# Side-chain changes in a minibinder against a bacterial DUF4240 protein

The target was a bacterial DUF4240 domain-containing protein.

Target sequence: MDEATFWYLLAQAIELTEEKLEQKQVAEFQDLELANLKKLLSKLGEDELVGFQEIVDYLMDQAYTWPLWGAGYLIRGGLSDDEFTYFRAGLIMRGKEVYEGALSEPDSLADVPEILPCEDFLYLACETYEERSGDGAIYERYRETINLEPAGEPFDEDDETHLRETYPRLWDLYSQE

Starting binder: MKFDLSEEDLKQLYVLMLVVMAQNDEGDFDELSESTKKKILEFLEKHGMTFEEMYEVYEEYSK

Predicted starting complex, target first:
């Protein structure tokens, strides 16, 4: 599977979900989007499921950046290492344009409904593969990014002046309750 | 190729047929949701093909 086909699959899962729900219904939308995506994945061959998981891993690694972590910190009211892993999964589920926009300018997440963590997305292809084959071998292909450093400059979560200056739009939306 | 399908059109066709197969194991057009029928009909009209021809392209692409 290539990245263009991956994003077409995500786009179809989103469009199917939009037939029933609005994106501002963030938790319900994400749950139904996962269910729709699982149905599409169930029709893929084993090699394509492996390819899907490889693209997930690649996109997760590309999103492992300090600037994005700071944005997620503001959106979620704190974001540990594990929570940032699941936040990045939730970001990928918003589709190509939102994902790429957030990587280039994380403050752009002010333009979309709150990004929710989505651990289940990370295992979706692996679980589908196991259900079809009866074999868990694909789980050996999934790797966390724990042995890589985030790209970019670290932030101080206690430096409110820096956070406000770097993410003015997200600061206005999430820090002022 | 019988149809003027770009590489991007083939990927779109492939994904649309995955939606079809997810809604109906036999791939019957009449049993699809109205929104899915609309997407399929728009693709068919754009490329001058029948649903049977679209399904045949899908099977070949999926090998």
């Amino acid at each position: 599977m290539d990245e263009a086909t991956f994003w077409y699959l995500l786009a179809q899962a989103i469009e199917l979900t939009e037939e029933k729900l609005e994106q501002k219904q963030v938790a319900e939308f994400q749950d139904l989007e996962l269910a729709n995506l699982k149905k599409l994945l169930s029709k893929l061959g084993e090699d394509e499921l492996v390819g899907f998981q490889e693209i997930v891993d690649y996109l997760m690694d590309q999103a492992y950046t300090w600037p994005l972590w700071g944005a997620g910190y503001l959106i979620r009211g704190g974001l540990s290492d594990d929570e940032f892993t699941y936040f990045r999964a939730g970001l990928i589920m918003r589709g190509k344009e939102v994902y790429e926009g957030a990587l280039s300018e994380p403050d752009s997440l002010a333009d979309v409904p709150e990004i929710l963590p989505c651990e289940d997305f990370l295992y979706l292809a692996c679980e589908t593969y196991e259900e079809r084959s009866g074999d868990g071998a694909i789980y050996e292909r999934y790797r966390e990014t724990i042995n890589l450093e985030p790209a970019g400059e670290p932030f101080d979560e206690d430096d409110e002046t820096h956070l406000r200056e770097t993410y003015p739009r997200l600061w206005d939306l999430y820090s002022q309750e | 190729m019988k149809f003027d399908l770009s590489e991007e059109d083939l990927k779109q066709l492939y994904v649309l047929m995955l939606v079809v197969m997810a809604q109906n194991d036999e791939g019957d057009f009449d049993e699809l949701s109205e929104s899915t029928k609309k997407k399929i009909l728009e693709f068919l009209e754009k490329h001058g093909m029948t649903f049977e021809e679209m399904y045949e392209v899908y099977e070949e692409y999926s090998k």

Every structure below was modelled, and every verdict on binding is a prediction drawn from the modelled interface rather than a measurement.

## 1. Tyr14 to Lys, Leu18 to Ile

On the binder's first helix, Tyr14 lay against target Thr5 and Leu44, and Leu18 against target Lys43 and Leu44. With these changes, predicted affinity fell, and the starting design was retained. The variant could not be placed reliably on the target. Losing an aromatic ring beside a nonpolar leucine may have been the cost, but neither change was tested alone.

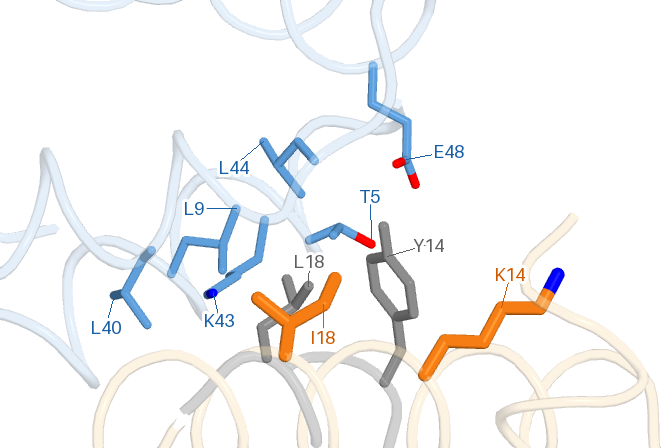
Leu18 to Ile and Tyr14 to Lys, with old side chains gray, new ones orange and target residues, including Thr5, Lys43 and Leu44, blue. In every panel, a dashed line is a polar contact in that particular model; some don't hold up in repeat predictions, and the text doesn't count them.

## 2. Ala22 to Gly, Lys39 to Gln

Binder Ala22 touched target Lys39, while the binder's own Lys39, on the second helix, hydrogen-bonded to target Gln12 and formed a salt bridge with target Glu15. The changes made predicted binding weaker and were dropped. No dependable complex emerged, although glycine tends to loosen helices and neutral glutamine cannot form a salt bridge.

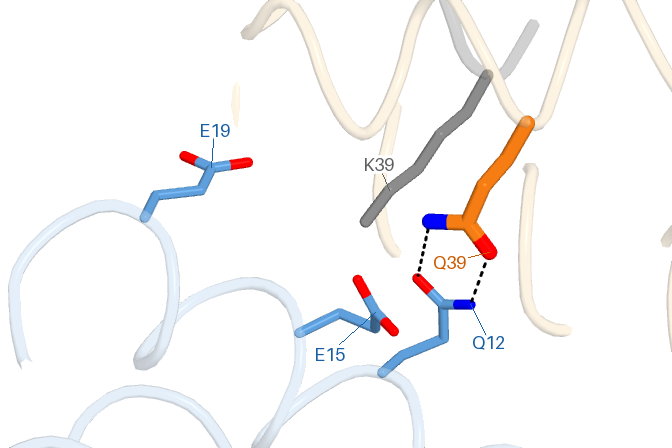
Binder Lys39 to Gln beside target Gln12, Glu15 and Glu19.

## 3. Glu8 to Asp, Leu18 to Ile

In the first helix, binder Glu8 hydrogen-bonded to target Tyr8, and binder Leu18 met target Lys43 and Leu44. The changes increased predicted affinity, giving a new best design so far. Asp8 kept the hydrogen bond and also rested against the tyrosine, while Ile18 added target Leu40 to its contacts. Each change preserved chemical character, suggesting a gain in shape complementarity.

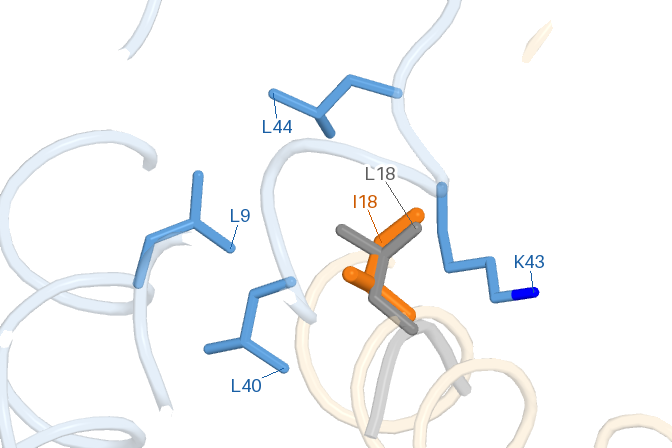
Leu18 to Ile among target Leu9, Leu40, Lys43 and Leu44.

## 4. Tyr14 to Ala, Val19 to Ala, Gln23 to Glu

Along the binder's first helix, Tyr14 covered target Thr5 and Leu44, Val19 met target Gln12 and Leu40, and Gln23 grazed target Leu16. This variant was predicted to bind far more weakly than the best design so far and was discarded. Its placement was uncertain, but removing the large ring plausibly left a nonpolar patch uncovered.

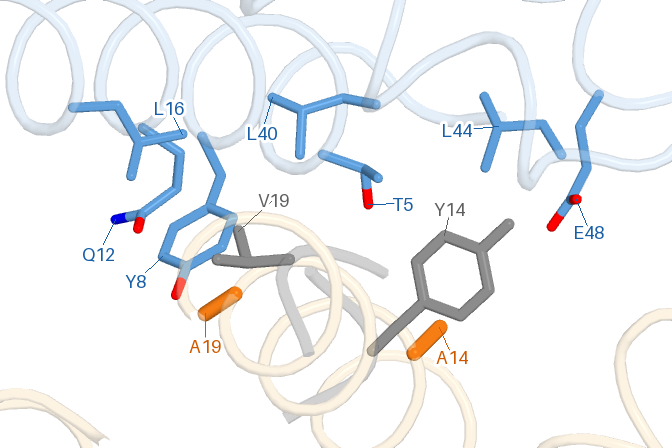
Val19 to Ala and Tyr14 to Ala near target Thr5, Gln12, Leu40 and Leu44.

## 5. Lys11 to His, Gln12 to Glu

Binder Lys11 formed a salt bridge with target Asp2 and, like binder Gln12, leaned on target Tyr8. When these changes were introduced, predicted binding declined sharply, and they were not kept. The model settled on no clear arrangement. Trading lysine for mostly neutral histidine while adding an acid probably suited this acidic region poorly.

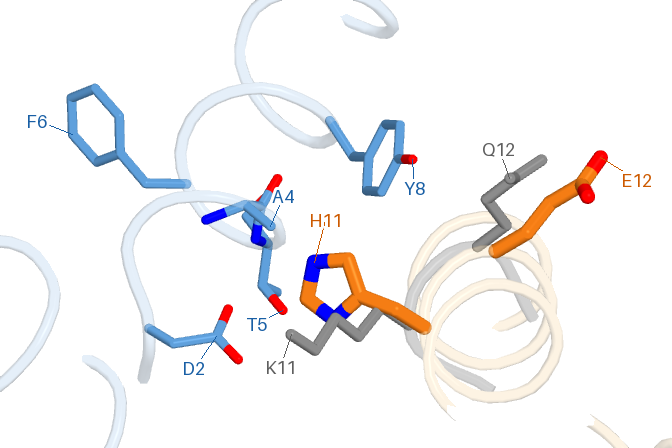
Lys11 to His and Gln12 to Glu, laid onto the earlier design's pose, near target Asp2 and Tyr8.

## 6. Lys11 to Tyr, Ser33 to Leu

The binder was changed at Lys11, which contacted target Asp2 and Tyr8, and at loop residue Ser33, which brushed target Glu19. Little net effect on predicted binding followed, and the best design so far stood.

The binder shifted. Tyr11 touched target Thr5 and hydrogen-bonded to target Glu48, Leu33 lay across target Glu15, Leu16 and Glu19, and binder Tyr14 bonded to the backbone of target Gly45. Binder Asp8 and Gln12 lost hold of target Tyr8, so gains and losses apparently cancelled.

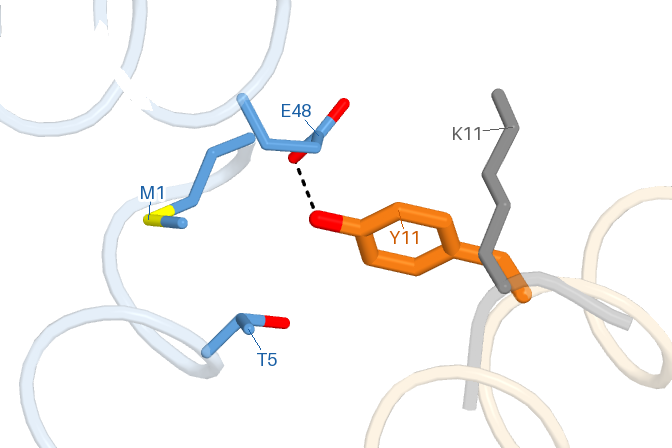
Lys11 to Tyr near target Met1, Thr5 and Glu48, with the old binder laid onto the new pose.

## 7. Tyr14 to Trp, Ile18 to Trp

Binder Tyr14 rested on target Thr5 and Leu44, and binder Ile18 on target Leu40, Lys43 and Leu44. With both changed, predicted affinity fell steeply, and the design was set aside. No trustworthy complex was found. Two tryptophans a helical turn apart may have been too bulky to let the surfaces meet.

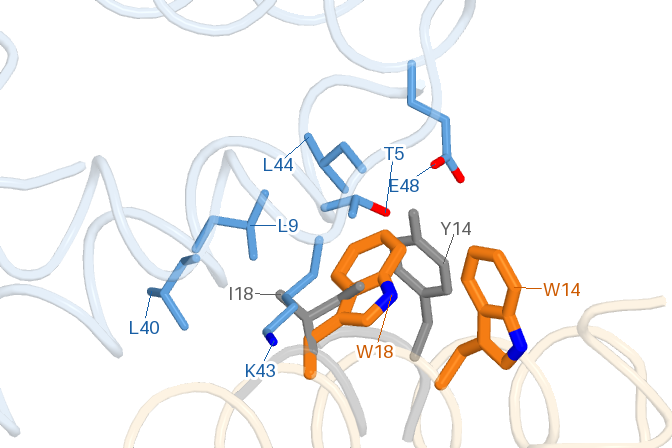
Ile18 to Trp and Tyr14 to Trp facing target Thr5, Leu40, Lys43 and Leu44.

## 8. Val19 to Trp, Asp25 to Glu

Binder Val19 touched target Gln12 and Leu40, and Asp25, in the following loop, paired with target Lys43. The changes made predicted binding much weaker and were dropped. The geometry was unresolved, but since glutamate preserved the charge, crowding by tryptophan seemed the likelier cause.

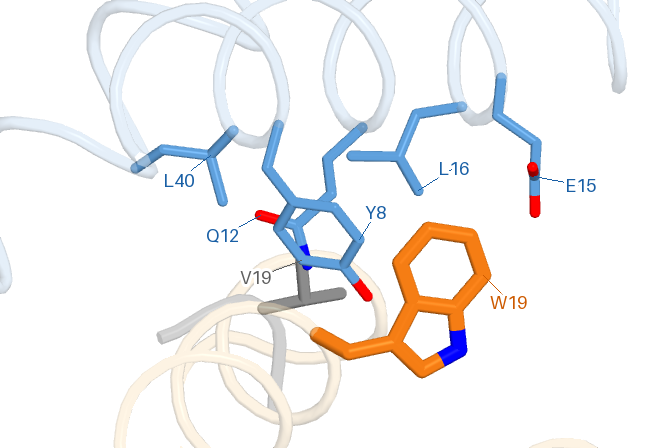
Val19 to Trp beside target Gln12, Leu16 and Leu40.

## 9. Val15 to Ser, Ser33 to Asn

Val15, on the binder's first helix, nestled among target Tyr8, Leu9 and Gln12, whereas binder Ser33 scarcely reached target Glu19. The changes greatly decreased predicted affinity and were not kept. No reliable placement remained. A small, polar serine was probably a poor substitute for valine against aromatic and aliphatic neighbours.

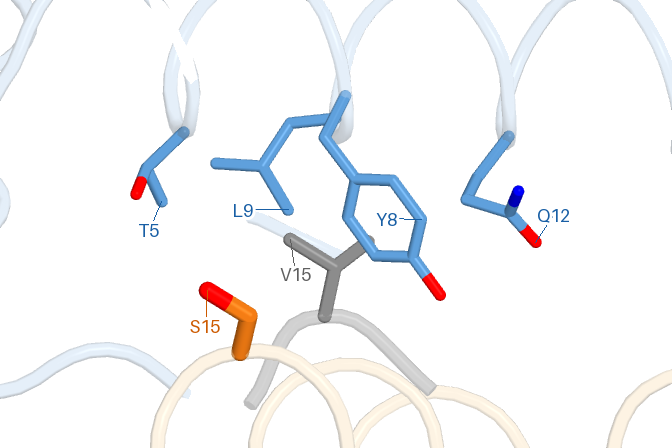
Val15 to Ser among target Thr5, Tyr8, Leu9 and Gln12.

## 10. Val19 to Ile, Gln23 to Tyr, Lys39 to Arg

In the binder, Val19 met target Gln12 and Leu40, Gln23 skimmed target Leu16, and Lys39 paired with target Glu15. The variant was a far weaker predicted binder than the best design so far and was discarded. Its contacts could not be assigned, but every replacement was larger, which suggested crowding.

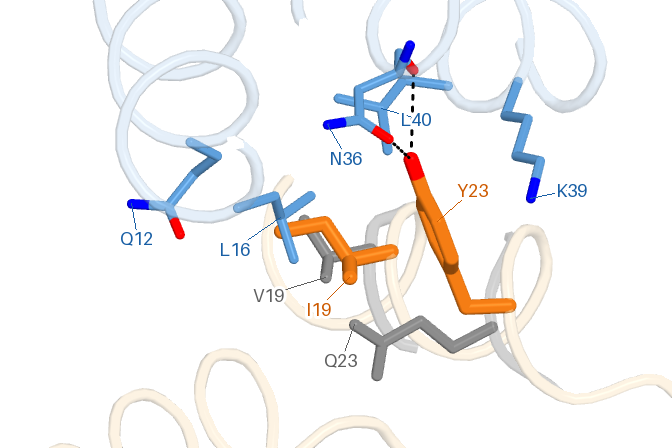
Val19 to Ile and Gln23 to Tyr near target Gln12, Leu16 and Leu40.

## 11. Val19 to Ala, Glu42 to Ala

Binder Val19 lay against target Gln12 and Leu40, while Glu42, on the second helix, had no lasting target contact. When the changes were introduced, predicted binding improved, and both were carried forward.

Ala19 touched only target Gln12, but binder Ser35 gained a backbone hydrogen bond to target Glu19, and binder Lys39 settled against target Glu15. The smaller residue may have let the second helix approach, although removing an acid could also have helped. Alanine's acceptability here pointed to the other changes in design 4.

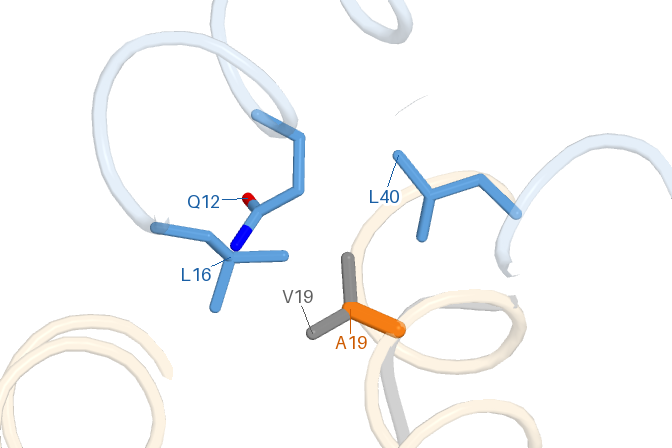
Val19 to Ala beside target Gln12, Leu16 and Leu40.

## 12. Tyr14 to Lys, Met21 to Asp

The binder was changed at Tyr14, which covered target Thr5 and Leu44 and now hydrogen-bonded to target Glu48, and at Met21, which touched target Lys43. Severe impairment of predicted binding followed, and neither change was kept.

Lys14 formed a salt bridge with target Glu48 but lost the ring's packing, while Asp21 still touched target Lys43. Binder Ile18 parted from target Leu44, and binder Asp25 lost its salt bridge. A new charge pair apparently could not replace nonpolar contact.

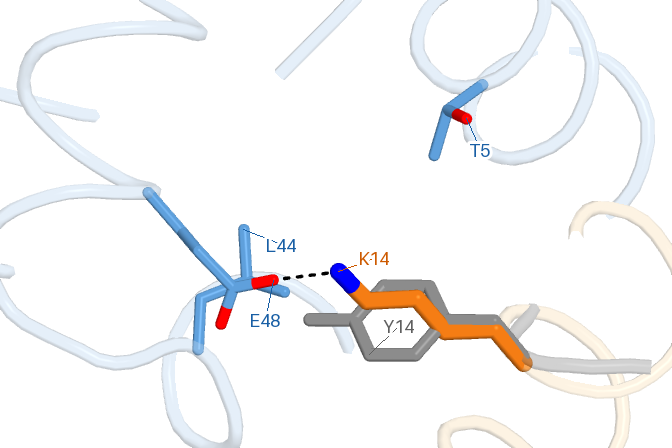
Tyr14 to Lys near target Thr5, Leu44 and Glu48.

## 13. Asp28 to Asn, Ser35 to Val

Binder loop residue Asp28 had no persistent target partner, and Ser35, on the second helix, touched and hydrogen-bonded to target Glu19. Through these changes predicted affinity rose, making this the best design so far.

Val35 kept the backbone bond and spread across target Glu15, Leu16 and Glu19. Binder Glu34 and Thr36 gained hydrogen bonds to target Glu19 and Gln12, respectively, while binder Ser33 lost one to target Glu19. Valine probably suited the nonpolar surface formed by the leucine and the glutamates' carbon chains.

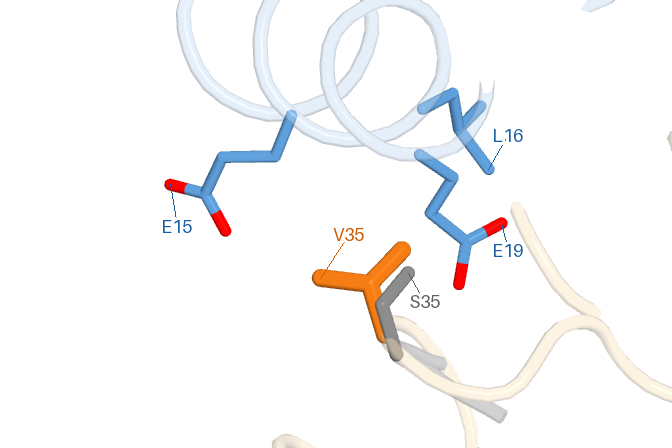
Ser35 to Val against target Glu15, Leu16 and Glu19.

## 14. Asp8 to Glu, Glu34 to Asp

Binder Asp8 touched and hydrogen-bonded to target Tyr8, and binder Glu34 bonded through its backbone to target Glu19. The changes made predicted binding weaker and were dropped. Both bonds survived, but Glu8 lost the packing and Asp34 put its negative charge close to target Glu19. Either could explain the decline.

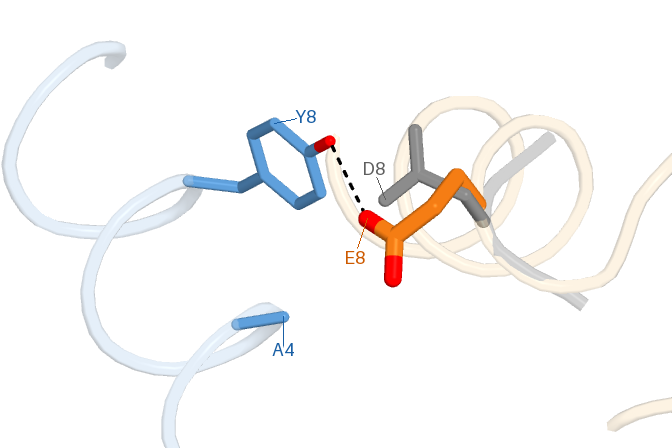
Asp8 to Glu beside target Ala4 and Tyr8.

## 15. Asp4 to Gly, Tyr14 to Lys, Met49 to Lys

Binder Tyr14 contacted target Thr5, Leu44 and Glu48, while loop residues Asp4 and Met49 had no regular target partners. The changes decreased predicted affinity and were not kept. Lys14 again offered only a salt bridge to target Glu48, and binder Ile18 and Lys39 lost some packing. The recurrence suggested that the ring mattered more than a complementary charge.

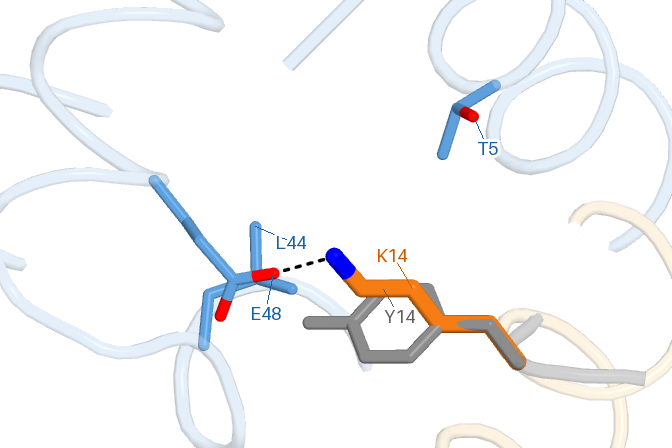
Tyr14 to Lys facing target Thr5, Leu44 and Glu48.

## 16. Glu31 to Leu, Val35 to Ser, Glu53 to Asp

Binder Val35 covered target Glu15, Leu16 and Glu19, whereas Glu31, in a loop, and Glu53, on the third helix, made no sustained contact. This variant was predicted to bind far more weakly than the best design so far and was discarded. It could not be positioned with confidence, but together with design 13 it supported a nonpolar residue at position 35.

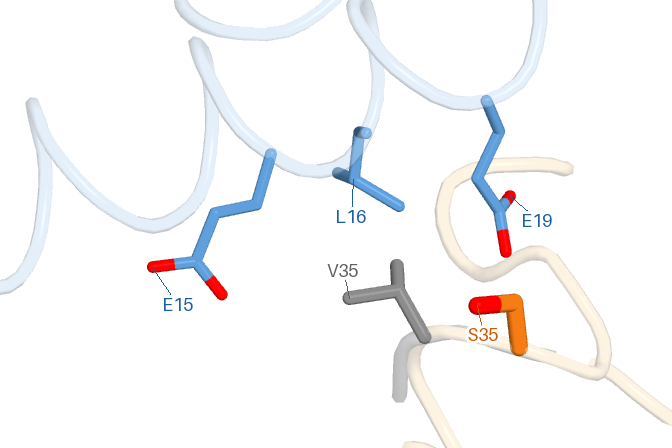
Val35 to Ser, laid onto the earlier design's pose, near target Glu15, Leu16 and Glu19.

## 17. Gln23 to Glu, Asn24 to Ser, Glu60 to Asp

Binder Gln23 grazed target Leu16, while Asn24, in a loop, and Glu60, on the third helix, lacked stable target contacts. When the changes were introduced, predicted binding improved, and all were carried forward. Glu23 only brushed target Gln12 and Leu16, and binder Asp25 lost its salt bridge to target Lys43. The contacts did not explain the gain.

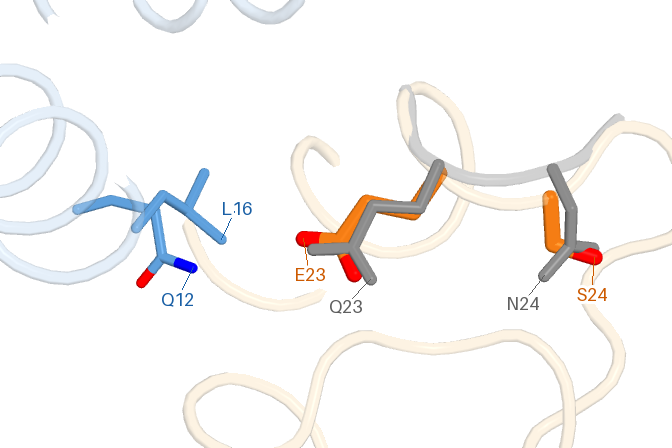
Gln23 to Glu and Asn24 to Ser near target Gln12 and Leu16.

## 18. Asp8 to Pro, Glu23 to Arg

The binder was changed at Asp8, which touched and hydrogen-bonded to target Tyr8, and at Glu23, which skimmed target Gln12 and Leu16. A large loss of predicted binding followed, and the changes were dropped. No dependable complex emerged. Proline may have cost the hydrogen bond or distorted the helix, and arginine's bulk or reversed charge may have contributed.

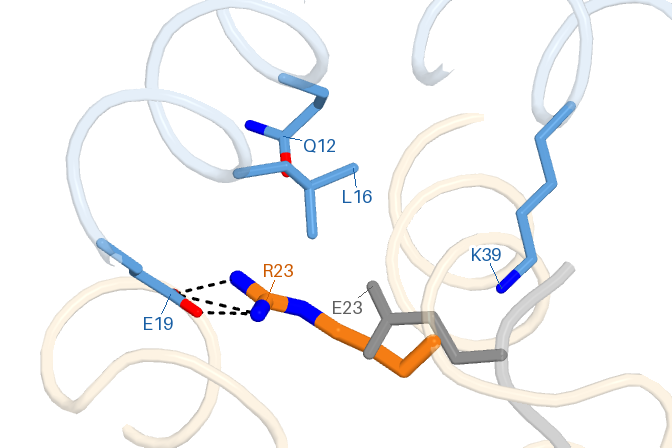
Glu23 to Arg near target Gln12, Leu16, Glu19 and Lys39.

## The resulting binder and the target's preferences

Design 17 was the best overall, with a confidently modelled interface and far stronger predicted binding than the starting binder. It combined the changes of designs 3, 11, 13 and 17.

Final binder: MKFDLSEDDLKQLYVLMIAVMAESDEGNFDELSEVTKKKILAFLEKHGMTFEEMYEVYEDYSK

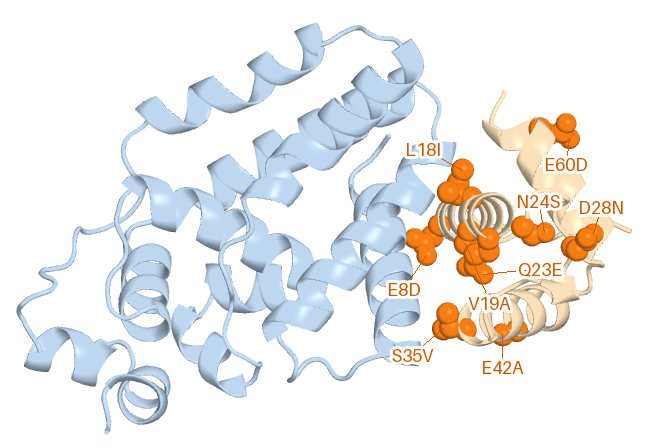
The whole final complex, with the target pale blue, the binder pale orange and side chains that differ from the start as orange spheres.

The predictions favored a first helix with a nonpolar face: Tyr14 over target Thr5 and Leu44, Val15 against target Tyr8 and Leu9, and Ile18 across target Leu40, Lys43 and Leu44. Binder Met21 and small alanines at 19 and 22 extended that face. At its polar end, they favored a short Asp8 and a neutral Gln12 on target Tyr8, with Lys11 pairing with target Asp2, although a tyrosine there was tolerated in a shifted complex. On the second helix, they favored nonpolar Val35 over target Leu16, backbone hydrogen bonds to target Glu19, Thr36 bonded to target Gln12, and Lys39 paired with target Glu15.

The predictions disfavored designs with lysine or alanine at binder position 14, tryptophans at 14 and 18, serine at 15 or 35, added bulk at 19, proline or glycine within the first helix, or an acid close to target Glu19. Because changes always came in groups, these preferences for individual positions remain inferences.